# Side-chain swaps in a nanobody against an SCP2 domain-containing protein

The starting design is a 114-residue nanobody (VHH), modelled with all three CDRs and part of its framework against an SCP2 domain-containing protein from Candidatus Thorarchaeota. All structures and binding effects described here are computed, and none is measured.

Target: MTNDEIIAQIRELGKRFDDPKIQRRFKEFNKTLQFVFPDIDMQIYMRIGDAELLEVTEGTTDAEMTVTMDSAVFFRIMDKSESPMAAYQAGKLKTKGEVPDLLKLQKLML

Starting design: QVQLVESGGGLVQAGGSLRLSCAASGSLGKIKQMGWYRQAPGKQRELVAAIFGDGVIRYADSVKGRFTLSRDNAKNTVYLQMNSLKPEDTAVYYCNVWARDDYWGQGTQVTVSS

Structure prediction before any mutation:
């Protein structure tokens, strides 16, 4: 149930690529991302390419970027009640990957 | 209006085969993913197999080598060929089509007896 809700929210986030500003910003951005939710023992692999969310798949897969947070933090970011930067500064969200890539990913979530 | 029509489930002995199909109709738009999930009693729904818009196919580790996903784009239909079935494959199998929106079938029961 919670896992299905997270996947649905990530699929909904992919609609941001309908925005021409997002399309231009993500031109030539071809990266893999894993979300890790320790509180529910869940991991989701994502592929972003051609200004599009190409894949959302539950499971453990090596990715170029990793973002780790509890599921409650994810839902607050998706409903805009908490910004990704605020969660990061508070230690609620942890990242691995190249800084320019992570900063661009943040723009998708705003 | 989008409709998903699932077929092919049933009861089969271990080692047997079944072929599931899911035909999608209506105003789908660009399809990002078509595939199958399954849910056994008391368990969370899990991916079985999916094909993405760029042609990449993913399988759950538990079904690799036994299950084959294929797609007929002219009919917007996805097929799951399930070979070497095990009792552990017993579940309700759900068709999923992800386009702009996310569509789910009603589910079809697959029961594998020893």
């Amino acid at each position: 149930m919670t896992n299905d809700e997270i996947i649905a929210q990530i699929r909904e986030l992919g609609k941001r690529f309908d925005d021409p500003k997002i399309q231009r910003r993500f031109k030539e951005f071809n990266k893999t991302l894993q979300f890790v939710f320790p509180d529910i023992d869940m991991q989701i692999y994502m592929r972003i390419g051609d200004a599009e969310l190409l894949e959302v798949t539950e499971g453990t897969t090596d990715a170029e970027m990793t973002v780790t947070m509890d599921s409650a933090v994810f839902f607050r970011i998706m409903d805009k009640s908490e910004s990704p930067m605020a969660a990061y500064q508070a230690g609620k969200l942890k990242t691995k990957g190249e800084v320019p890539d992570l900063l661009k990913l943040q723009k998708l979530m705003l | 209006q989008v409709q998903l029509v699932e077929s092919g489930g049933g009861l089969v002995q271990a080692g047997g085969s079944l072929r599931l199909s899911c035909a999608a109709s209506g105003s789908l738009g660009k399809i990002k993913q078509m595939g199958w999930y399954r849910q056994a009693p008391g368990k969370q729904r899990e991916l079985v197999a999916a094909i993405f818009g760029d042609g990449v196919i993913r399988y759950a580790d538990s079904v690799k080598g036994r299950f084959t996903l294929s797609r007929d784009n002219a009919k917007n239909t996805v097929y799951l060929q399930m070979n070497s079935l095990k009792p552990e494959d017993t579940a309700v199998y759900y068709c999923n089509v992800w386009a702009r929106d996310d569509y789910w079938g009603q589910g079809t029961q697959v029961t594998v007896s020893s």

Numbering is sequential along each chain and follows no antibody scheme. In CDR1, K30 and K32 form salt bridges with target E52. In CDR2, F52 and R58 lie against target E55, and D54 pairs with target R47. In CDR3, W98 rests on target R11, L53 and V56, while R100, D101 and D102 pair with target D18, K15 and R11, respectively. Binder Q33, Y37 and N96 also hydrogen-bond to R11.

Each trial alters the parent, meaning the leading design at that point. Swap positions always refer to the binder.

## 1. Positions 30 and 32

Swapping K to R at position 30 and K to T at position 32 underperforms the parent in silico. R30 keeps the salt bridge to target E52, but neutral T32 gives it up and lies against target L54. Binder N96 also loses its hydrogen bond to target R11. The lost charge may be the cost, though this pair cannot separate the swaps. Neither is kept.

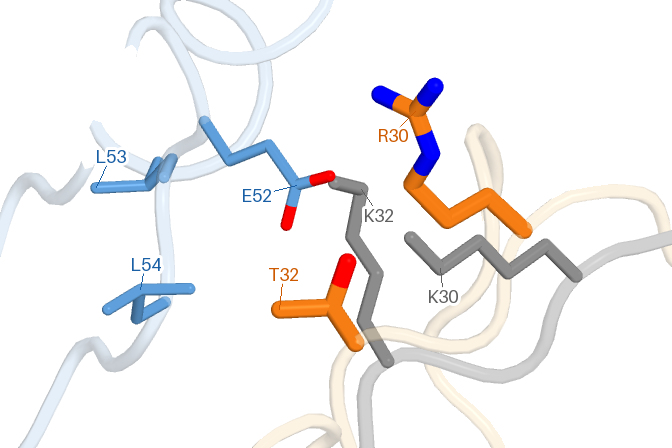
K to R at position 30 and K to T at position 32, with old side chains in gray, new ones in orange and target E52, L53 and L54 in blue. The close-ups each come from a single predicted structure, whose polar contacts are dashed; the text follows the consensus of the predictions, so the two can differ.

## 2. Position 98

W to D at position 98 is expected to hurt badly, and the model cannot place the variant reliably. The parent's tryptophan covers target R11, L53 and V56. Aspartate could in principle pair with the arginine, but probably cannot replace that broad ring surface. W98 stays.

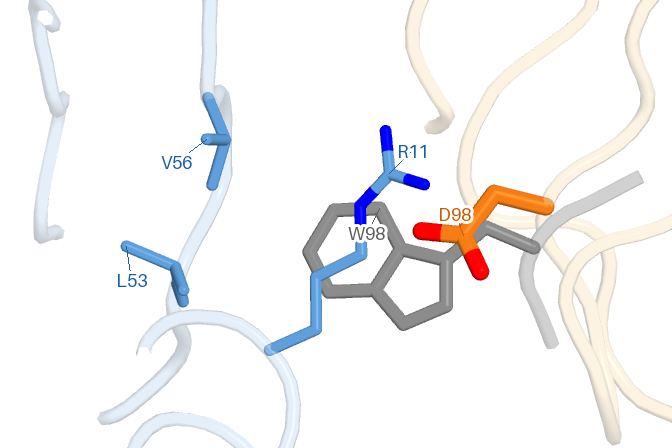
W to D at position 98, with target R11, L53 and V56.

## 3. Position 32

With K to L at position 32, the design underperforms in silico and is set aside. Leucine only grazes target E52 and L54, where lysine made a salt bridge to E52. Contacts from binder Y37, N96 and D102 to target R11 also fall away. A hydrophobic side chain seems a poor partner for this acidic spot.

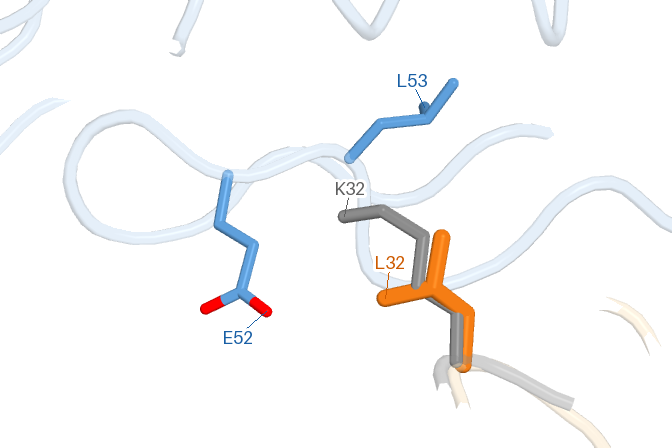
K to L at position 32, with target E52 and L53.

## 4. Position 30

K to R at position 30, alone, leaves predicted binding about level. Either basic residue pairs with target E52, and binder W98 adds contact with target E55 to no evident benefit. This points to T32 as the likelier liability in trial 1. The parent is unchanged.

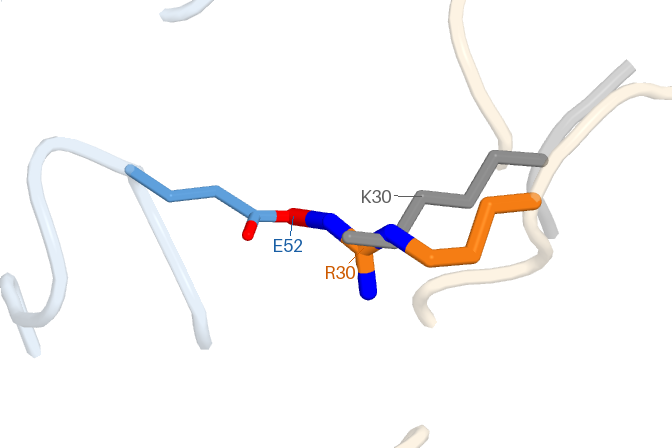
K to R at position 30, with target E52.

## 5. Positions 58 and 102

Together, R to K at position 58 and D to E at position 102 are expected to help. K58 keeps the salt bridge to target E55, adds a hydrogen bond to target T57 and avoids the arginine's close approach to like-charged target R47. E102 preserves the salt bridge to target R11, and binder F52 gains contact with T57.

Reduced repulsion is a plausible reason, but neither swap is tested alone. The gain comes even though binder K32 loses its bridge to target E52 and binder Y37 and N96 lose their hydrogen bonds to R11, so those links appear dispensable. Both swaps carry forward.

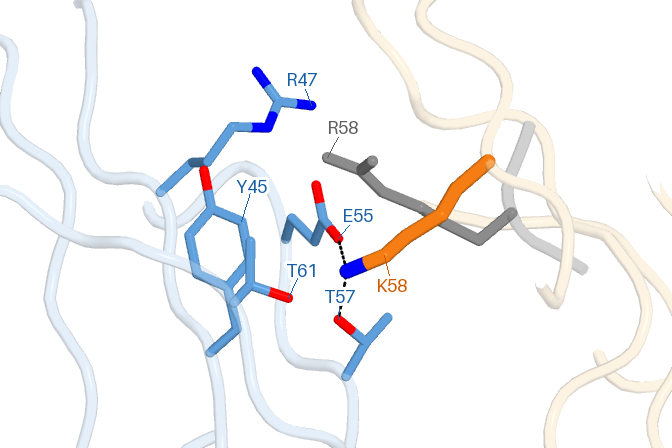
R to K at position 58, with target Y45, R47, E55, T57 and T61.

## 6. Position 52

F to A at position 52 outperforms the parent in silico. The phenyl ring lay against target E55 and T57, whereas alanine only brushes target R47 and L54. Elsewhere, binder Q33 gains a hydrogen bond to the backbone of target V56, and binder W98 reaches E55. Binder K58 loses its hydrogen bond to T57 but settles against target Y45. Removing the ring may let these neighbors fit the target's strands more closely. A52 joins the parent.

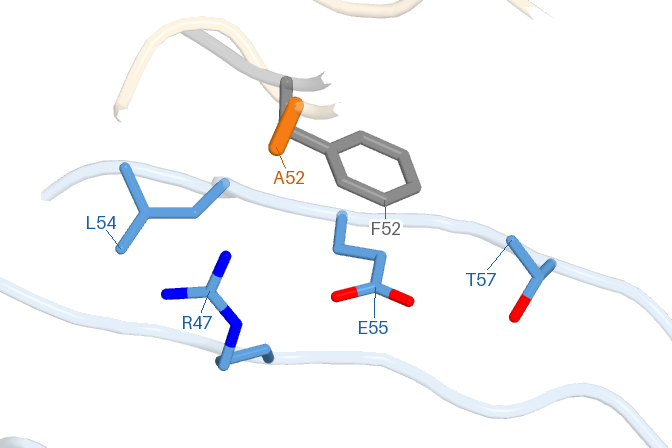
F to A at position 52, with target R47, L54, E55 and T57.

## 7. Position 58

A large setback is predicted for K to E at position 58, with no dependable binding arrangement. The parent's lysine runs along target Y45, E55, T57 and T61 and hydrogen-bonds to T61. Glutamate cannot donate that bond and would bring negative charge near E55, which could explain the result. K58 is retained.

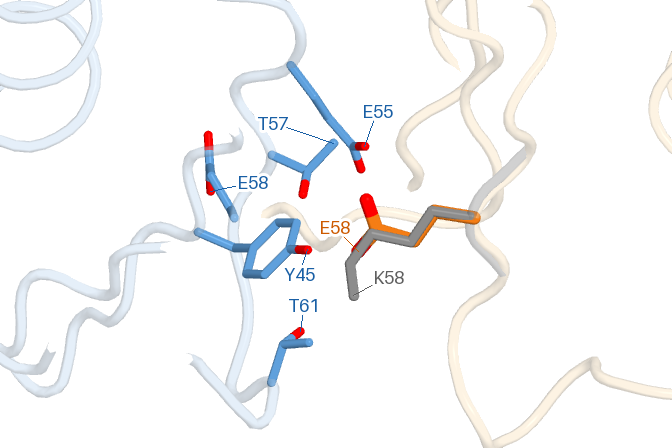
K to E at position 58, laid onto the parent's pose, with target Y45, E55, T57, E58 and T61.

## 8. Position 33

Q to D at position 33 underperforms by a wide margin in silico, leaving the binder's placement uncertain. The parent's glutamine hydrogen-bonds to the backbone of target V56. Aspartate is shorter, charged and lacks the amide's donor group, so it may be unable to meet the strand in the same way. It is not adopted.

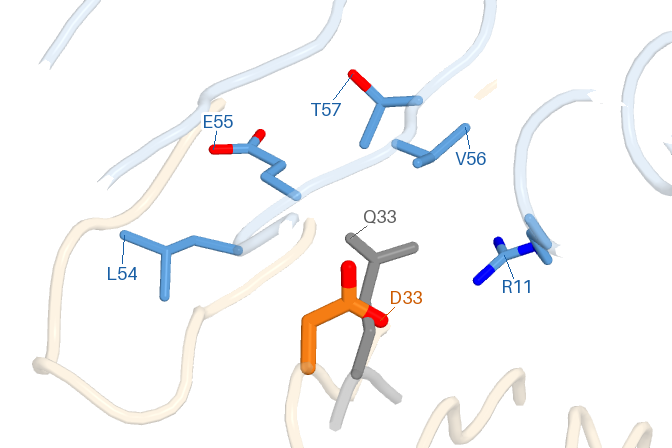
Q to D at position 33, with target R11 and L54 through T57.

## 9. Position 33

Changing Q to T at position 33 is expected to hurt severely. Threonine still hydrogen-bonds to the backbone of target V56, but binder R45 loses a salt bridge to target D4, and binder W98 leaves target E55. The backbone bond alone is evidently insufficient. Making it with a shorter side chain perhaps shifts the rest of the binder. Q33 remains.

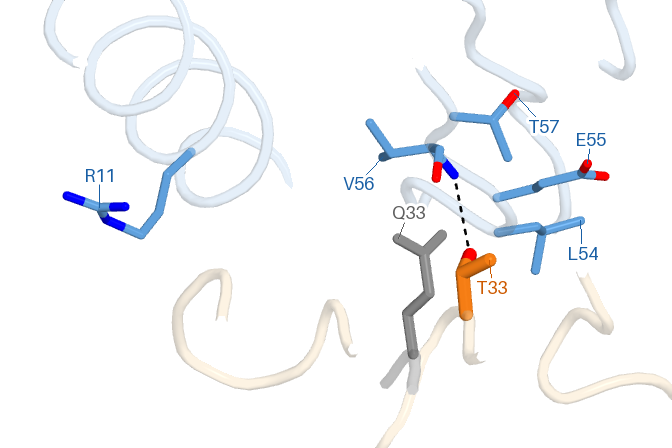
Q to T at position 33, with target R11 and L54 through T57.

## 10. Positions 58 and 98

The combination of K to I at position 58 and W to D at position 98 greatly underperforms in silico and has no reliable pose. Isoleucine cannot make lysine's hydrogen bond to target T61, and aspartate removes the ring over target R11. Because D98 was already very costly alone, little can be concluded about I58. Both are dropped.

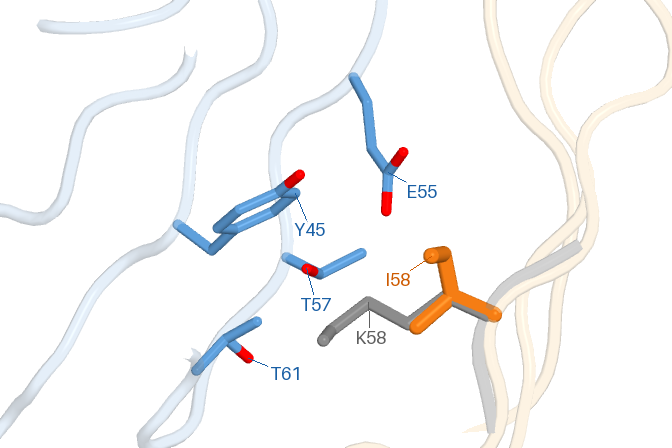
K to I at position 58, laid onto the parent's pose, with target Y45, E55, T57 and T61.

## 11. Positions 32 and 102

No clear change is predicted for K to R at position 32 with E to D at position 102. The parent's K32 only skims target L54, while R32 hydrogen-bonds to the backbone of target L53. D102 maintains the salt bridge to target R11, and binder Q44 picks up contact with target M1. Both swaps conserve charge and seem tolerated, unless their effects cancel. The parent stands.

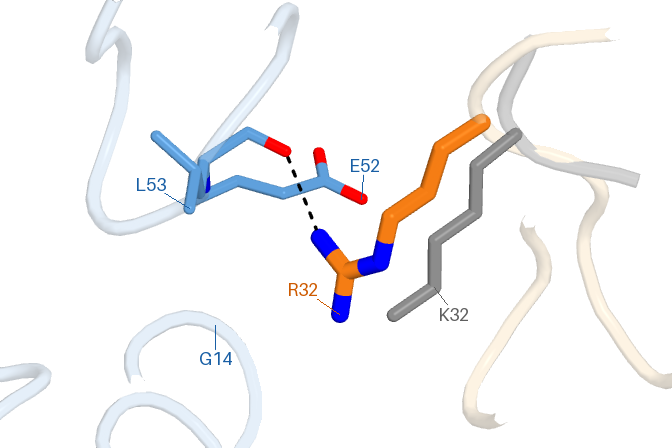
K to R at position 32, with target G14, E52 and L53.

## 12. Position 33

Q to K at position 33 is expected to hurt greatly, and no trustworthy complex emerges. Lysine has the length to replace glutamine at the backbone of target V56, but would put positive charge near target R11. Taken with D33 and T33, this suggests a need for both reach and a neutral polar tip. Glutamine stays.

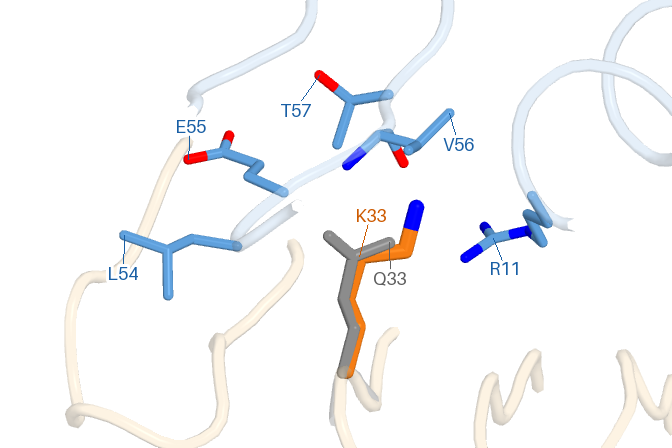
Q to K at position 33, laid onto the parent's pose, with target R11 and L54 through T57.

## 13. Positions 54 and 98

Pairing D to E at position 54 with W to D at position 98 underperforms sharply in silico, with the pose unresolved. Glutamate retains the charge that D54 offers target R47, but the ring against target R11, L53, E55 and V56 is gone. D98 could account for the whole loss, so E54 cannot be judged. Neither goes forward.

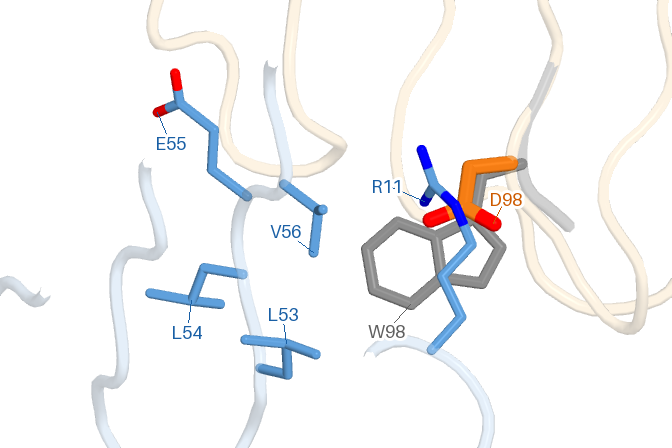
W to D at position 98, laid onto the parent's pose, with target R11 and L53 through V56.

## 14. Position 98

For W to S at position 98, the design again falls far below the parent in silico and cannot be positioned with confidence. Serine is neutral, so aspartate's charge is unlikely to be the whole problem at this site. Both small residues presumably leave target R11 and the adjacent strand uncovered. The swap is discarded.

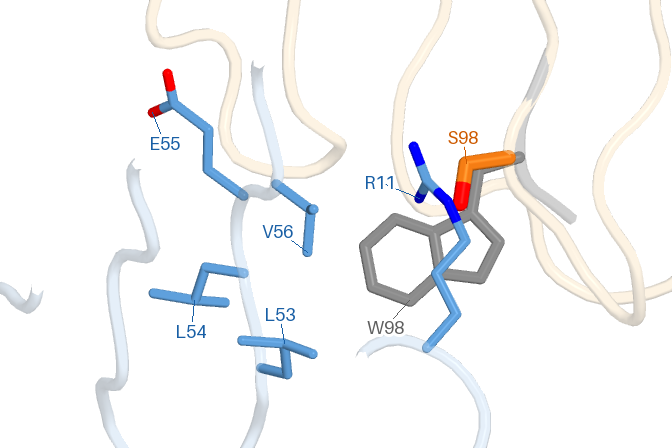
W to S at position 98, laid onto the parent's pose, with target R11 and L53 through V56.

## 15. Positions 54 and 98

D to W at position 54 with W to F at position 98 is expected to hurt heavily, and the model finds no convincing placement. W54 replaces the acidic partner of target R47 with a bulky neutral ring. F98 remains aromatic beside target R11 but is smaller than tryptophan and has no polar group. Either swap could be responsible, and neither is kept.

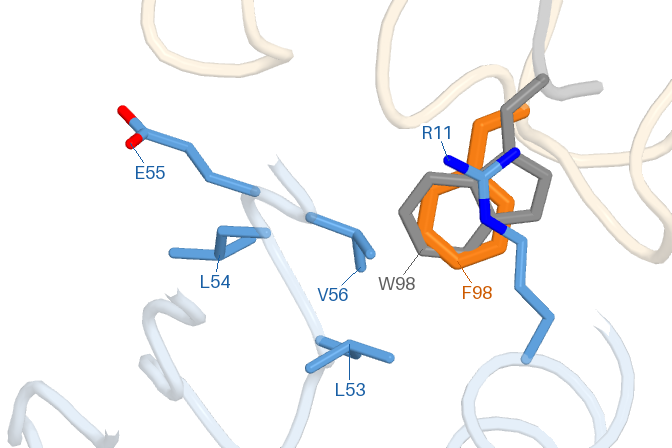
W to F at position 98, with target R11 and L53 through V56.

## 16. Position 54

On its own, D to T at position 54 underperforms in silico. The salt bridge to target R47 dwindles to a marginal contact. Binder K58 also leaves target Y45, although binder K32 gains contact with target E52. The aspartate's charge probably matters here, and D54 is retained.

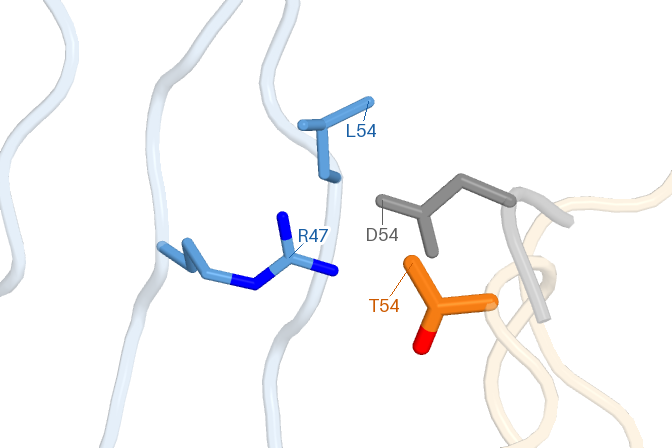
D to T at position 54, with target R47 and L54.

## 17. Positions 52 and 54

A to G at position 52 plus D to N at position 54 is expected to hurt substantially, with no well-defined complex. Asparagine has aspartate's shape but lacks the charge to pair with target R47. Glycine removes the methyl group near target R47 and L54 and may loosen CDR2. Their separate effects are unknown, and the parent keeps A52 and D54.

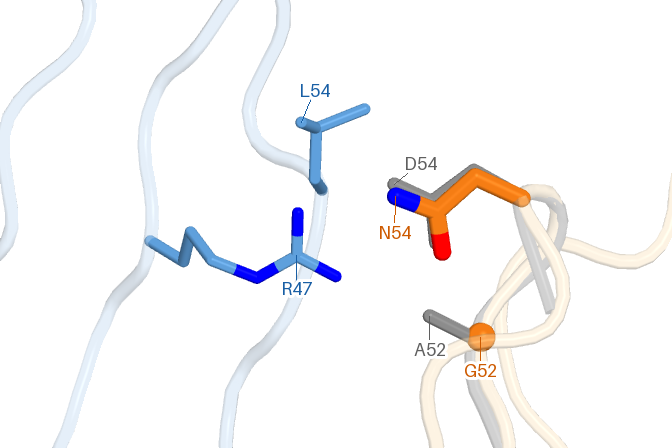
A to G at position 52 and D to N at position 54, laid onto the parent's pose, with target R47 and L54.

## 18. Position 96

With N to H at position 96, the design underperforms steeply in silico. Both side chains make only glancing contact with target R11, and the one listed loss is binder E102's close packing against that arginine. These contacts do not explain so large an effect. N96 stays.

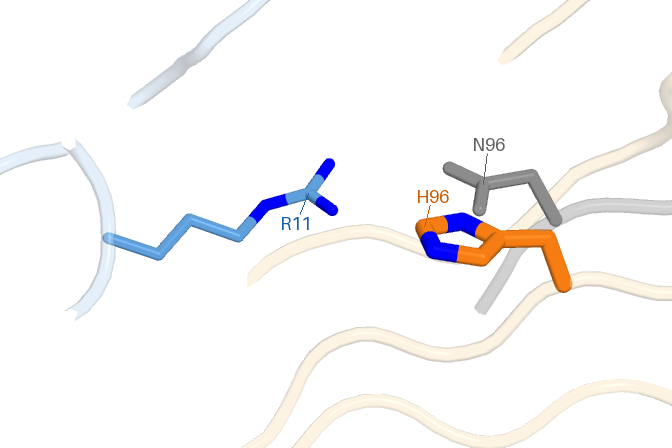
N to H at position 96, with target R11.

## 19. Position 98

W to Y at position 98 is expected to help and is carried forward. Tyrosine still rests on target R11 but gives up tryptophan's contacts with target L53, E55 and V56. Binder E102 also loses its close packing against R11, though their salt bridge remains. An aromatic face suits arginine and may be the main requirement here. The contacts do not show why tyrosine does better than tryptophan.

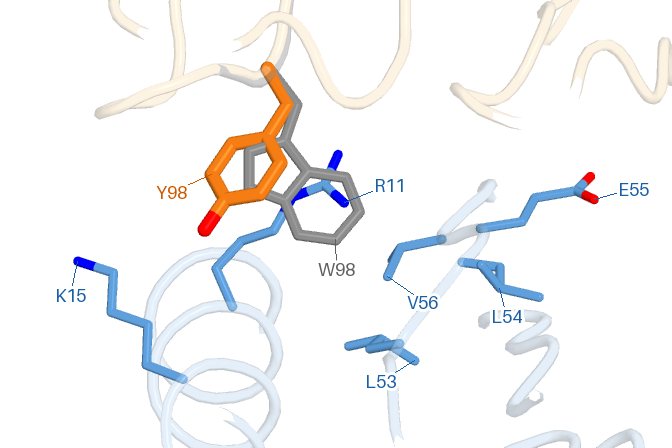
W to Y at position 98, with target R11, K15 and L53 through V56.

## The final design and what the target favors

The design from trial 19 is the best overall. It far outperforms the start in silico, and its interface is predicted with confidence. It carries F to A at position 52, R to K at position 58, W to Y at position 98 and D to E at position 102.

Final design: QVQLVESGGGLVQAGGSLRLSCAASGSLGKIKQMGWYRQAPGKQRELVAAIAGDGVIKYADSVKGRFTLSRDNAKNTVYLQMNSLKPEDTAVYYCNVYARDEYWGQGTQVTVSS

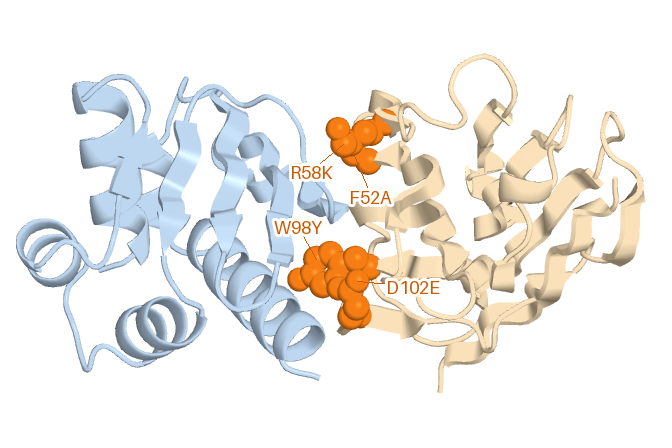
The whole final complex, with the target in pale blue, the binder in pale orange and side chains that differ from the start as orange spheres.

The predictions favor a binder that engages both the target's helical R11 and its neighboring strands. Against R11, they favor an aromatic residue at binder position 98, with tyrosine the best tried, alongside an acidic residue at 102. On the strands, they favor binder Q33 bonding to the backbone of target V56, binder D54 pairing with target R47, and binder K58 lying along target Y45, E55 and T57 to reach T61. Alanine is preferred to phenylalanine at position 52, and lysine or arginine appears suitable at 30 and 32.

The modelled framework also takes part, although these positions were not varied. Binder R45 pairs with target D4 and E58, binder Y37 and Q44 bond to the backbones of target E58 and D41, respectively, and binder L47 rests against target T57.

The predictions argue against small residues at binder position 98, shorter or charged replacements for Q33, an acid at 58, histidine at 96, and removing the charge at 32 or 54. They do not reward contact for its own sake, since smaller side chains at 52 and 98 give up direct contacts and still improve computed binding.